Designing an antibody Fv against a bacterial thiamine-binding protein domain

This site asked a binder to cover mixed chemistry. Its helices combined nonpolar side chains with both positive and negative charges, and the neighbouring glycine-rich loops offered mostly backbone. Any polar group buried there would need a partner to replace the water it lost.

The target was a bacterial thiamine-binding protein domain-containing protein, possibly just one domain of it. All structures and outcomes here were predicted by computer, and none was measured in the lab.

Target sequence: MPIFDISVSPLGTGSTSVSRYVRAAFEVIKKSGLKYTLSPMGTCLQGDWDKIFATIKQIHDTLADMGCGRLVTSIRIDDRRDKEQPMQAKVERVLGQK

Starting Fv: VH: QVQLQESGPGLVAPSQSLSITCTVSGFPLDDHFVNWVRQPPGKGLEWLGMILFEDLTSYNSALKSRLSISKDNSKSQVFLKMNSLHTDDTARYYCARLHRGSFKYWGQGTTLTVSS VL: DIVLTQSPASLSASVGETVTITCRASGNLNGVLAWYQQKQGKSPQLLVYYASKLADGVPSRFSGSGSGTQYSLKINSLQPEDFGSYYCQHEYAGISTFGGGTKLEIK

The predicted pose of the binder on its target:
Amino acid sequence: MPIFDISVSPLGTGSTSVSRYVRAAFEVIKKSGLKYTLSPMGTCLQGDWDKIFATIKQIHDTLADMGCGRLVTSIRIDDRRDKEQPMQAKVERVLGQK
Amino acid sequence: QVQLQESGPGLVAPSQSLSITCTVSGFPLDDHFVNWVRQPPGKGLEWLGMILFEDLTSYNSALKSRLSISKDNSKSQVFLKMNSLHTDDTARYYCARLHRGSFKYWGQGTTLTVSS
Amino acid sequence: DIVLTQSPASLSASVGETVTITCRASGNLNGVLAWYQQKQGKSPQLLVYYASKLADGVPSRFSGSGSGTQYSLKINSLQPEDFGSYYCQHEYAGISTFGGGTKLEIK
């Protein structure tokens, strides 16, 4: 299963980023059912390739609907196929407690 | 094909509560914002609020204390509740889907009359 | 909160004329402004989004322009079916507001 590190940045909205954009992106990730880890700089996702890209697109579509006319997304992918990925699942209990 | 359709009581007495339903089809309700907009007779459009998720809502600040928007994704329905009705709340009520900062899709609207 | 002020409030014009309706904002809209046409007894119809992009099926005689706090809708070669009311609208982070409207009457 690939690991994605993503950061979605609204551009042209001014310096006062609203918590509503951040909250909307987070709710899209939660509804995806993907394993995720939040950090101050972005979100780490692990799961199916098609599901992760569909989730990223849904974040873009959702924020665009909310009037964000320009988004820049950075994506880093660790696609390791030669052996089992390191255990990142230890964090999932903290992230699943809501 | 995207469709939205409003249904409501038509006539309500002052001080009572309004409940209007927006039934949608042609899109997944949990992926799109549904907004409520009203128009008093002969007057302009007034935005009331919106919902995407149960905990992601916004309301017109002047009306916020009287408004509640909720939804049922399994029934493809969005609900507008307004308490403490006045005759000034007489209007045509629309639901509309937000898309790229604008409302491309509208219902036909339902008329509410608040009268004794 | 953003306030949108439309002018004129009403306008009469003849078929074939060119008219311009303006929308002034109390703050920078960053190009997120839409225009709607509403014919009497009908739902509003989207004409323009993102200030200048024509919605699908809208005749090319309609055009939007502007930036910052000043926006305009222009109708070239006015047709009888263009009679009705026009509204500007802004949306930011799930909050929307409408201008007060402009009533266009065809002579």
């Amino acid at each position: 299963m690939p690991i994605f590190d993503i950061s979605v940045s609204p551009l042209g909205t001014g310096s006062t980023s609203v918590s509503r954009y951040v909250r909307a992106a987070f709710e899209v990730i939660k509804k995806s059912g993907l394993k995720y880890t939040l950090s101050p700089m972005g979100t780490c996702l692990q799961g199916d390739w098609d599901k992760i890209f569909a989730t990223i697109k849904q974040i873009h579509d959702t924020l665009a609907d909310m009037g964000c006319g320009r988004l820049v997304t950075s994506i880093r992918i660790d696609d390791r196929r030669d052996k089992e990925q390191p255990m990142q699942a230890k964090v999932e209990r903290v992230l699943g407690q809501k | 094909q995207v469709q939205l359709q409003e249904s409501g009581p038509g006539l309500v007495a002052p001080s009572q509560s309004l409940s209007i339903t927006c039934t949608v089809s042609g899109f997944p309700l949990d992926d799109h914002f549904v907004n409520w907009v009203r128009q008093p007779p002969g007057k302009g459009l007034e935005w009331l609020g919106m919902i995407l998720f149960e905990d992601l809502t916004s309301y017109n600040s002047a009306l916020k204390s009287r408004l509640s928007i909720s939804k049922d994704n399994s029934k493809s329905q969005v609900f507008l509740k307004m308490n403490s009705l006045h005759t000034d709340d007489t209007a045509r009520y629309y639901c509309a889907r937000l898309h790229r900062g604008s409302f491309k899709y509208w219902g036909q609207g339902t008329t509410l009359t608040v009268s004794s | 909160d953003i306030v949108l002020t439309q002018s004129p409030a009403s306008l009469s014009a003849s078929v074939g004329e060119t008219v311009t309706i303006t929308c002034r904002a109390s703050g920078n809209l960053n190009g997120v402004l839409a225009w709607y046409q509403q014919k009497q007894g009908k739902s509003p119809q989207l004409l323009v989004y993102y200030a200048s992009k024509l919605a699908d099926g809208v005749p090319s005689r309609f055009s939007g322009s502007g930036s910052g706090t000043q926006y305009s809708l222009k109708i070239n070669s006015l047709q009888p079916e263009d009679f009705g009311s026009y509204y500007c609208q802004h949306e930011y982070a799930g909050i929307s507001t409408f201008g007060g409207g402009t009533k266009l009457e065809i002579k």

Numbering is sequential along each chain. At the start, the heavy chain lay against the target's helices, with CDR-H3 gathered around target Asp65. The light chain reached target Arg20, Tyr21, Met66 and the adjacent loops.

1. With light Gly31→Asn in CDR-L1, computed binding went up. Neither residue made steady contact with the target, so the contacts did not explain the gain. Asparagine is less flexible than glycine and may have steadied the loop. This candidate became the current lead.

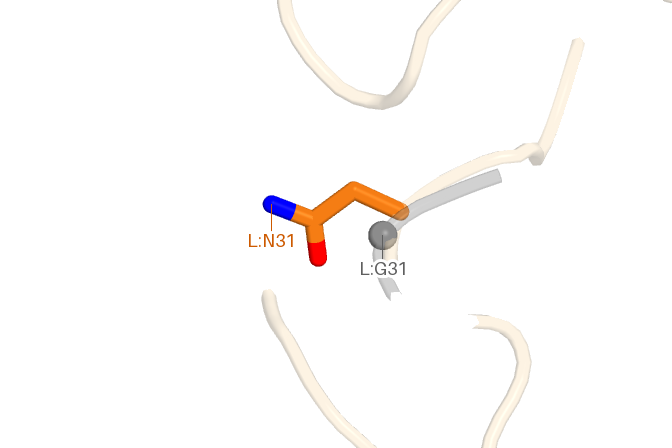
Light Gly31→Asn, with no target residue near enough to draw; close-ups show old side chains in gray, new ones in orange and target residues in blue. These views use one predicted model apiece and draw its polar contacts as dashes; only those that persist from model to model count as bonds in the text.

2. The pair heavy Arg100→Val/light Ala93→Gly ranked better, and both changes were carried forward. In CDR-H3, valine kept arginine's backbone hydrogen bond to target Asp65. In CDR-L3, glycine gave up alanine's contacts with target Arg20 and its packing on Tyr21, but retained the backbone bonds to Tyr21 and Met66. Light Gly94 gained its own backbone bond to target Met66. A more flexible loop may have settled closer, though neither change was tested alone.

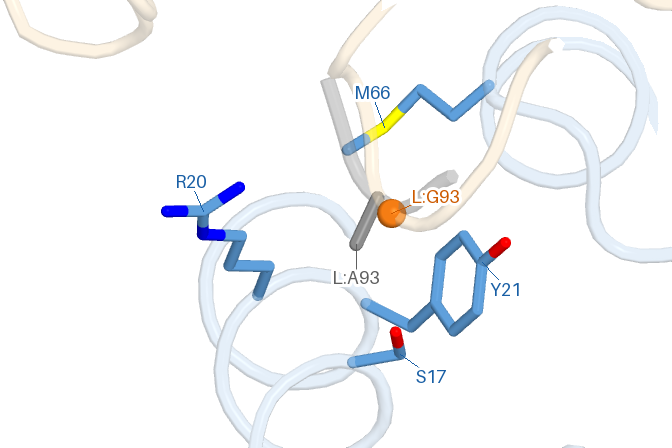
Light Ala93→Gly beside target Ser17, Arg20, Tyr21 and Met66.

3. Heavy Leu98→Arg made predicted binding much weaker. This CDR-H3 leucine had packed against target Asp65. Arginine might seem a natural partner for aspartate, but the complex could no longer be modelled reliably. Perhaps the long, charged side chain lacked room.

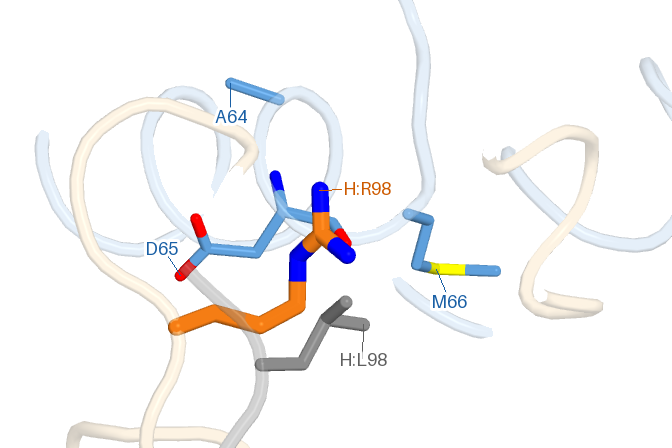
Heavy Leu98→Arg near target Ala64, Asp65 and Met66.

4. After heavy Leu52→Trp in CDR-H2, the modelled interface deteriorated. Leucine had only grazed target Thr62, whereas tryptophan packed against Arg20 and Met66, and heavy Leu56 gained packing on target Arg23. The added contacts did not account for the decline, although fitting so large a ring may have carried a cost.

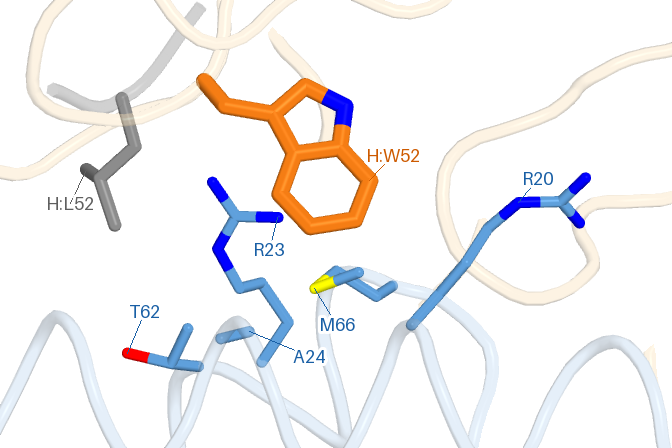
Heavy Leu52→Trp among target Arg20, Arg23, Ala24, Thr62 and Met66.

5. The candidate with heavy Phe53→Arg ranked far worse. The CDR-H2 phenylalanine had lain across target Glu27, Val28 and Lys31. Arginine packed on Glu27 and formed a salt bridge with it, but left the other two. Heavy Asp31 picked up a salt bridge to target Lys31, while light Gly93 and Gly94 lost backbone bonds to target Tyr21 and Met66, respectively. Exposed ion pairs were apparently a poor trade for a ring covering valine and the hydrocarbon stems of its charged neighbours.

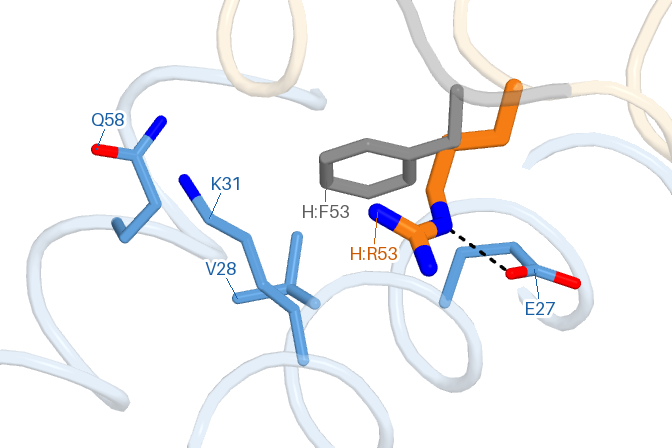
Heavy Phe53→Arg with target Glu27, Val28, Lys31 and Gln58.

6. For heavy Asp31→Leu/light Gly93→Leu, computed binding went down sharply. In CDR-H1, leucine packed on target Gln58, which aspartate had hardly reached. Light Leu93 packed on target Arg20 and Tyr21 and bonded to Arg20 through its backbone, but glycine's bonds to Tyr21 and Met66 vanished. So did the bond from light Gly94 to target Met66. This suggested a displaced CDR-L3, though the candidate could not separate the two changes.

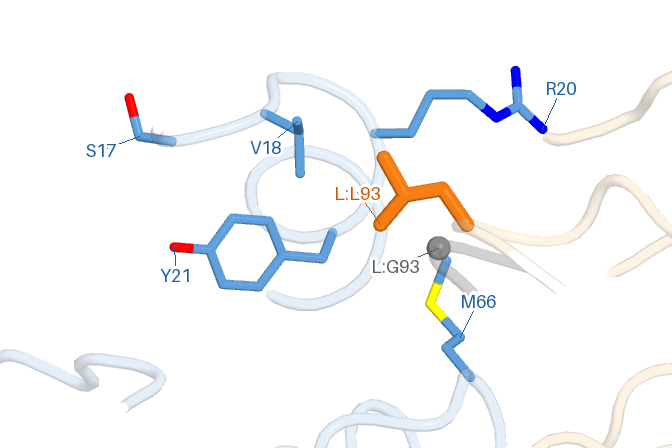
Light Gly93→Leu near target Ser17, Val18, Arg20, Tyr21 and Met66.

7. Heavy Asp55→Gly/heavy Val100→Tyr/light Gly93→Phe was expected to be a weaker binder. Removing the CDR-H2 aspartate took a like charge away from target Glu27. Heavy Tyr100 kept the backbone bond to target Asp65 and added packing on Ala64. Light Phe93 spread over target Thr13, Ser17, Arg20 and Tyr21, but the backbone bonds from CDR-L3 to Tyr21 and Met66 were lost. That loss may have outweighed any benefit from the heavy changes.

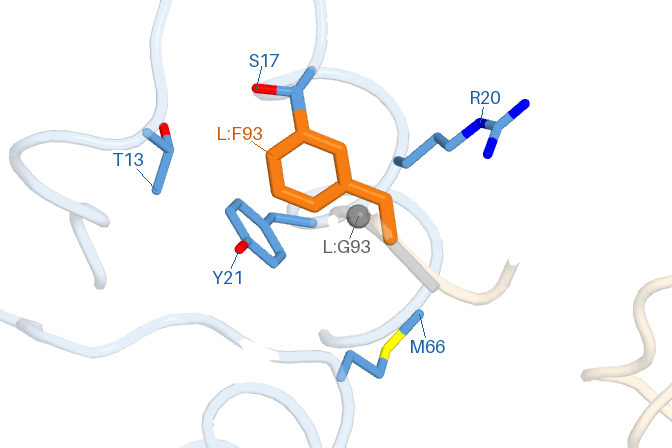
Light Gly93→Phe with target Thr13, Ser17, Arg20, Tyr21 and Met66.

8. Light Tyr92→Asn/light Gly93→Gln ranked worse. The CDR-L3 tyrosine had packed on target Ser17 and hydrogen-bonded to it and to the Gly14 backbone, whereas asparagine only brushed Tyr21 and Met66. Glutamine found backbone partners at target Ser17, Ser19, Arg20 and Tyr21. Yet light positions 93 and 94 both let go of target Met66, and the new polar contacts seemingly failed to compensate. Either change could have contributed.

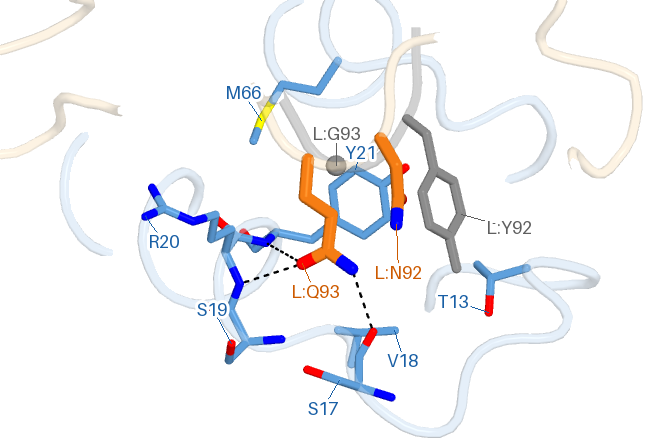
Light Tyr92→Asn/light Gly93→Gln near target Thr13, Ser17, Arg20, Tyr21 and Met66.

9. Light Gly93→Leu on its own gave much weaker predicted binding. Leucine packed on target Tyr21 and kept the backbone bond to Met66, but traded the bond to Tyr21 for one to Arg20. Light Gly94 lost its bond to target Met66, light Glu91 its packing on Gly67, and light Asn30 its bond to Gly12. This change alone thus sufficed for a large drop, probably because the side chain shifted the surrounding light-chain loops.

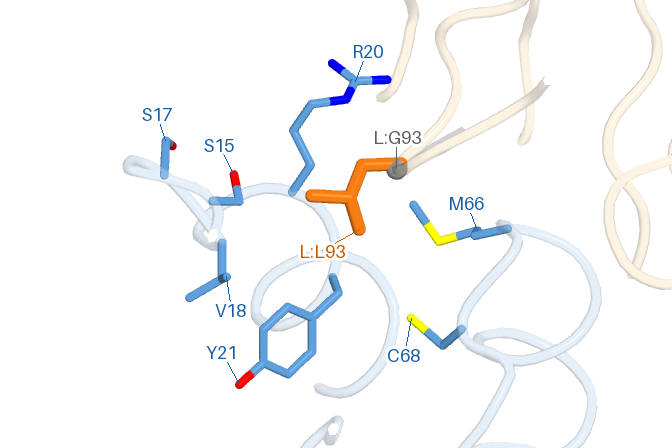
Light Gly93→Leu among target Ser17, Val18, Arg20, Tyr21, Met66 and Cys68.

10. The modelled interface deteriorated greatly with heavy Phe33→Ser. The CDR-H1 ring had covered target Thr62, Asp65 and Met66, while serine made no lasting contact. Light Glu91 and Gly94 also lost contacts with target Gly67 and Met66. A small polar side chain presumably left this partly hydrophobic patch unfilled and loosened the fit nearby.

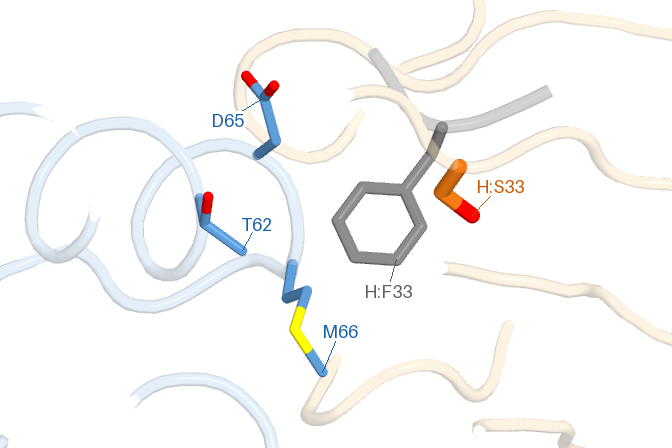
Heavy Phe33→Ser facing target Thr62, Asp65 and Met66.

11. Heavy Phe33→Leu/heavy Leu52→Lys/light Gly93→Tyr ranked far worse, and no dependable binding arrangement emerged. The candidate replaced the ring on target Met66, put a charge near Thr62, and added bulk where glycine had bonded to Tyr21 and Met66. Earlier results made heavy 33 and light 93 plausible culprits, but their shares were unknown.

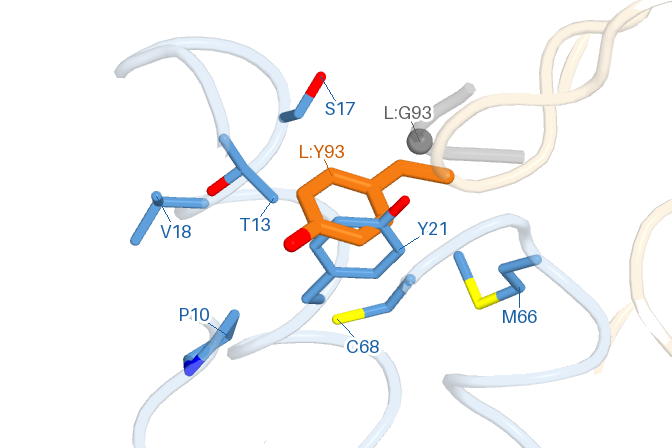
Light Gly93→Tyr, overlaid on the earlier design's pose, near target Thr13, Ser17, Tyr21 and Met66.

12. With heavy Leu52→Asp/heavy Gly101→Thr/light Val32→Ile, computed binding fell steeply and the Fv's placement became uncertain. Heavy Gly101 in CDR-H3 had bonded backbone to backbone with target Asp65. Heavy Leu52 and light Val32, in CDR-L1, had only skimmed target Thr62 and Gly67. Branched threonine might have crowded the backbone bond, or aspartate might have been buried without a partner.

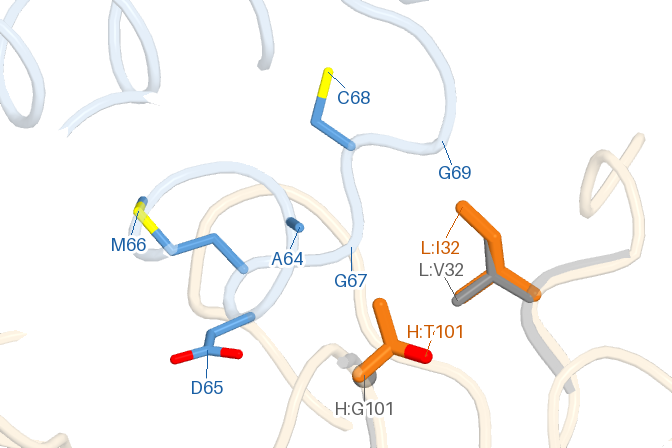
Heavy Gly101→Thr/light Val32→Ile, overlaid on the earlier design's pose, along target Ala64 to Gly69.

13. Heavy Phe33→Val/heavy Gly101→Ser/light Ile95→Phe was expected to be a much weaker binder, again without a trustworthy model of the complex. The original residues had, respectively, covered the target's Met66 patch, bonded to Asp65 and packed from CDR-L3 against Arg20. Shrinking heavy Phe33 was a reasonable suspect given candidate 10, but the other changes could not be cleared.

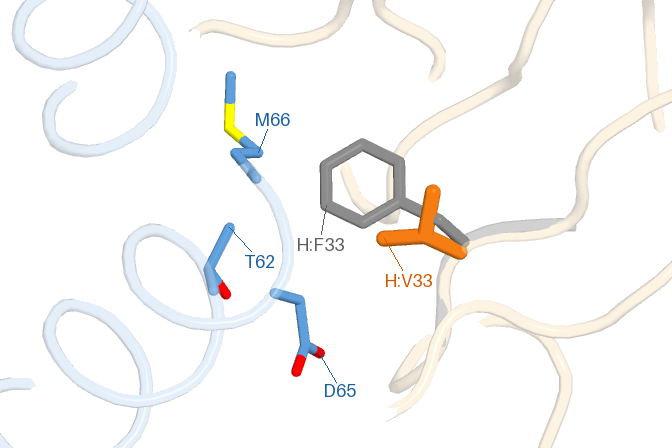
Heavy Phe33→Val, overlaid on the earlier design's pose, beside target Thr62, Asp65 and Met66.

14. Light Tyr50→Ile left predicted binding about the same. The CDR-L2 tyrosine had only marginal contact with target Cys68 and Gly69, and isoleucine had nothing steady. This edge position appeared to contribute little, and candidate 2 remained the current lead.

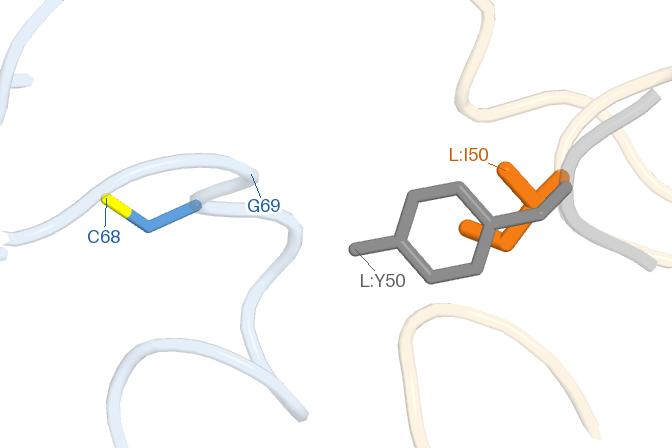
Light Tyr50→Ile near target Cys68 and Gly69.

15. Computed binding went down with heavy Asp30→Pro. The CDR-H1 aspartate had formed a salt bridge with target Lys31, which proline scarcely reached. The lost charge pair could explain this, as could proline's restriction of the loop backbone.

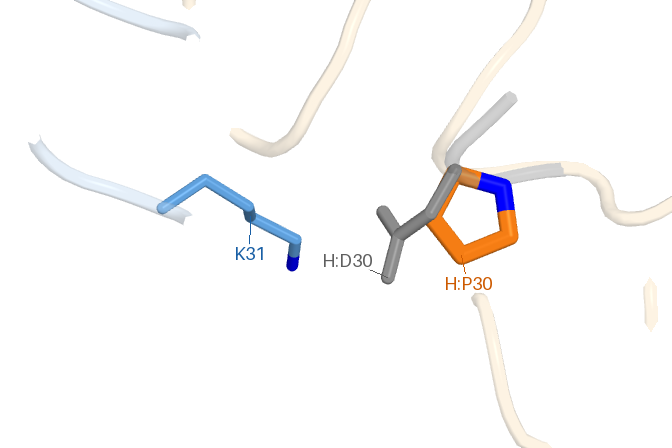
Heavy Asp30→Pro beside target Lys31.

16. The combination heavy His32→Tyr/heavy Gly101→Ala/light Tyr92→Ala ranked better and became the current lead. In CDR-H1, tyrosine lightly touched target Asp65, where histidine had made no steady contact. Heavy Ala101 preserved the backbone bond to target Asp65, and heavy His99 gained a hydrogen bond to it. Light Ala92 surrendered tyrosine's contacts with target Gly14 and Ser17 for glancing ones with Ser17, Tyr21, Met66 and Gly67. A better fit around Asp65 may have helped, but no single change could be credited.

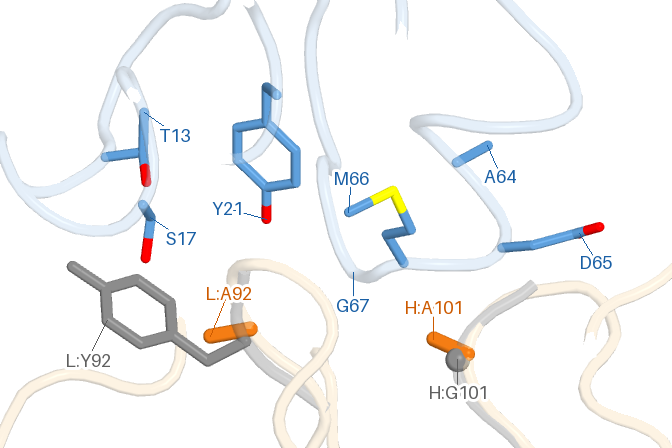
Light Tyr92→Ala/heavy Gly101→Ala with target Ser17, Tyr21, Asp65, Met66 and Gly67.

Candidate 16 was the best overall, with a confidently modelled interface and much stronger predicted binding than the start. It carried heavy His32→Tyr/Arg100→Val/Gly101→Ala and light Gly31→Asn/Tyr92→Ala/Ala93→Gly.

Final Fv: VH: QVQLQESGPGLVAPSQSLSITCTVSGFPLDDYFVNWVRQPPGKGLEWLGMILFEDLTSYNSALKSRLSISKDNSKSQVFLKMNSLHTDDTARYYCARLHVASFKYWGQGTTLTVSS VL: DIVLTQSPASLSASVGETVTITCRASGNLNNVLAWYQQKQGKSPQLLVYYASKLADGVPSRFSGSGSGTQYSLKINSLQPEDFGSYYCQHEAGGISTFGGGTKLEIK

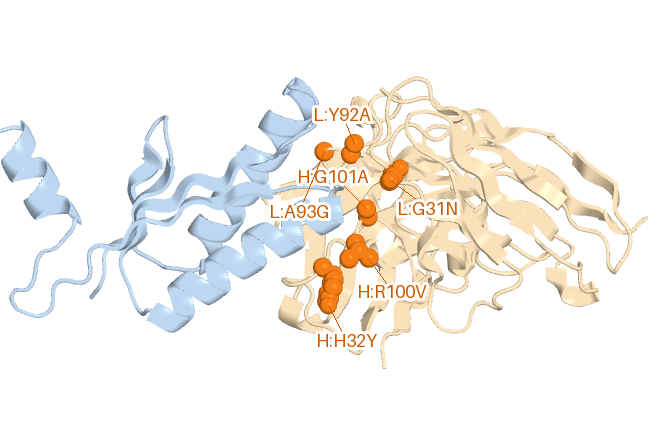
The final complex, with the target in pale blue, the binder in pale orange and side chains that differ from the start as orange spheres.

For this target, the predictions favored aromatic cover from heavy Phe33 over target Thr62 and Met66, and from heavy Phe53 over target Glu27, Val28 and Lys31. Target Asp65 was best served by leucine packing at heavy 98, a hydrogen bond from heavy His99, and backbone bonds from heavy 100 and 101, where valine and alanine fitted. Glycines at light 93 and 94 suited the backbone bonding to target Tyr21 and Met66. Aspartate was preferred to proline at heavy 30, although in the final model it bonded through its backbone to target Gln58 instead of pairing with Lys31.

The predictions argued against arginine at heavy 53 or 98, shrinking heavy Phe33, tryptophan at heavy 52 and bulky side chains at light 93. Extra contacts and plausible salt bridges were generally a poor exchange for the ring packing and close backbone fit around target Met66.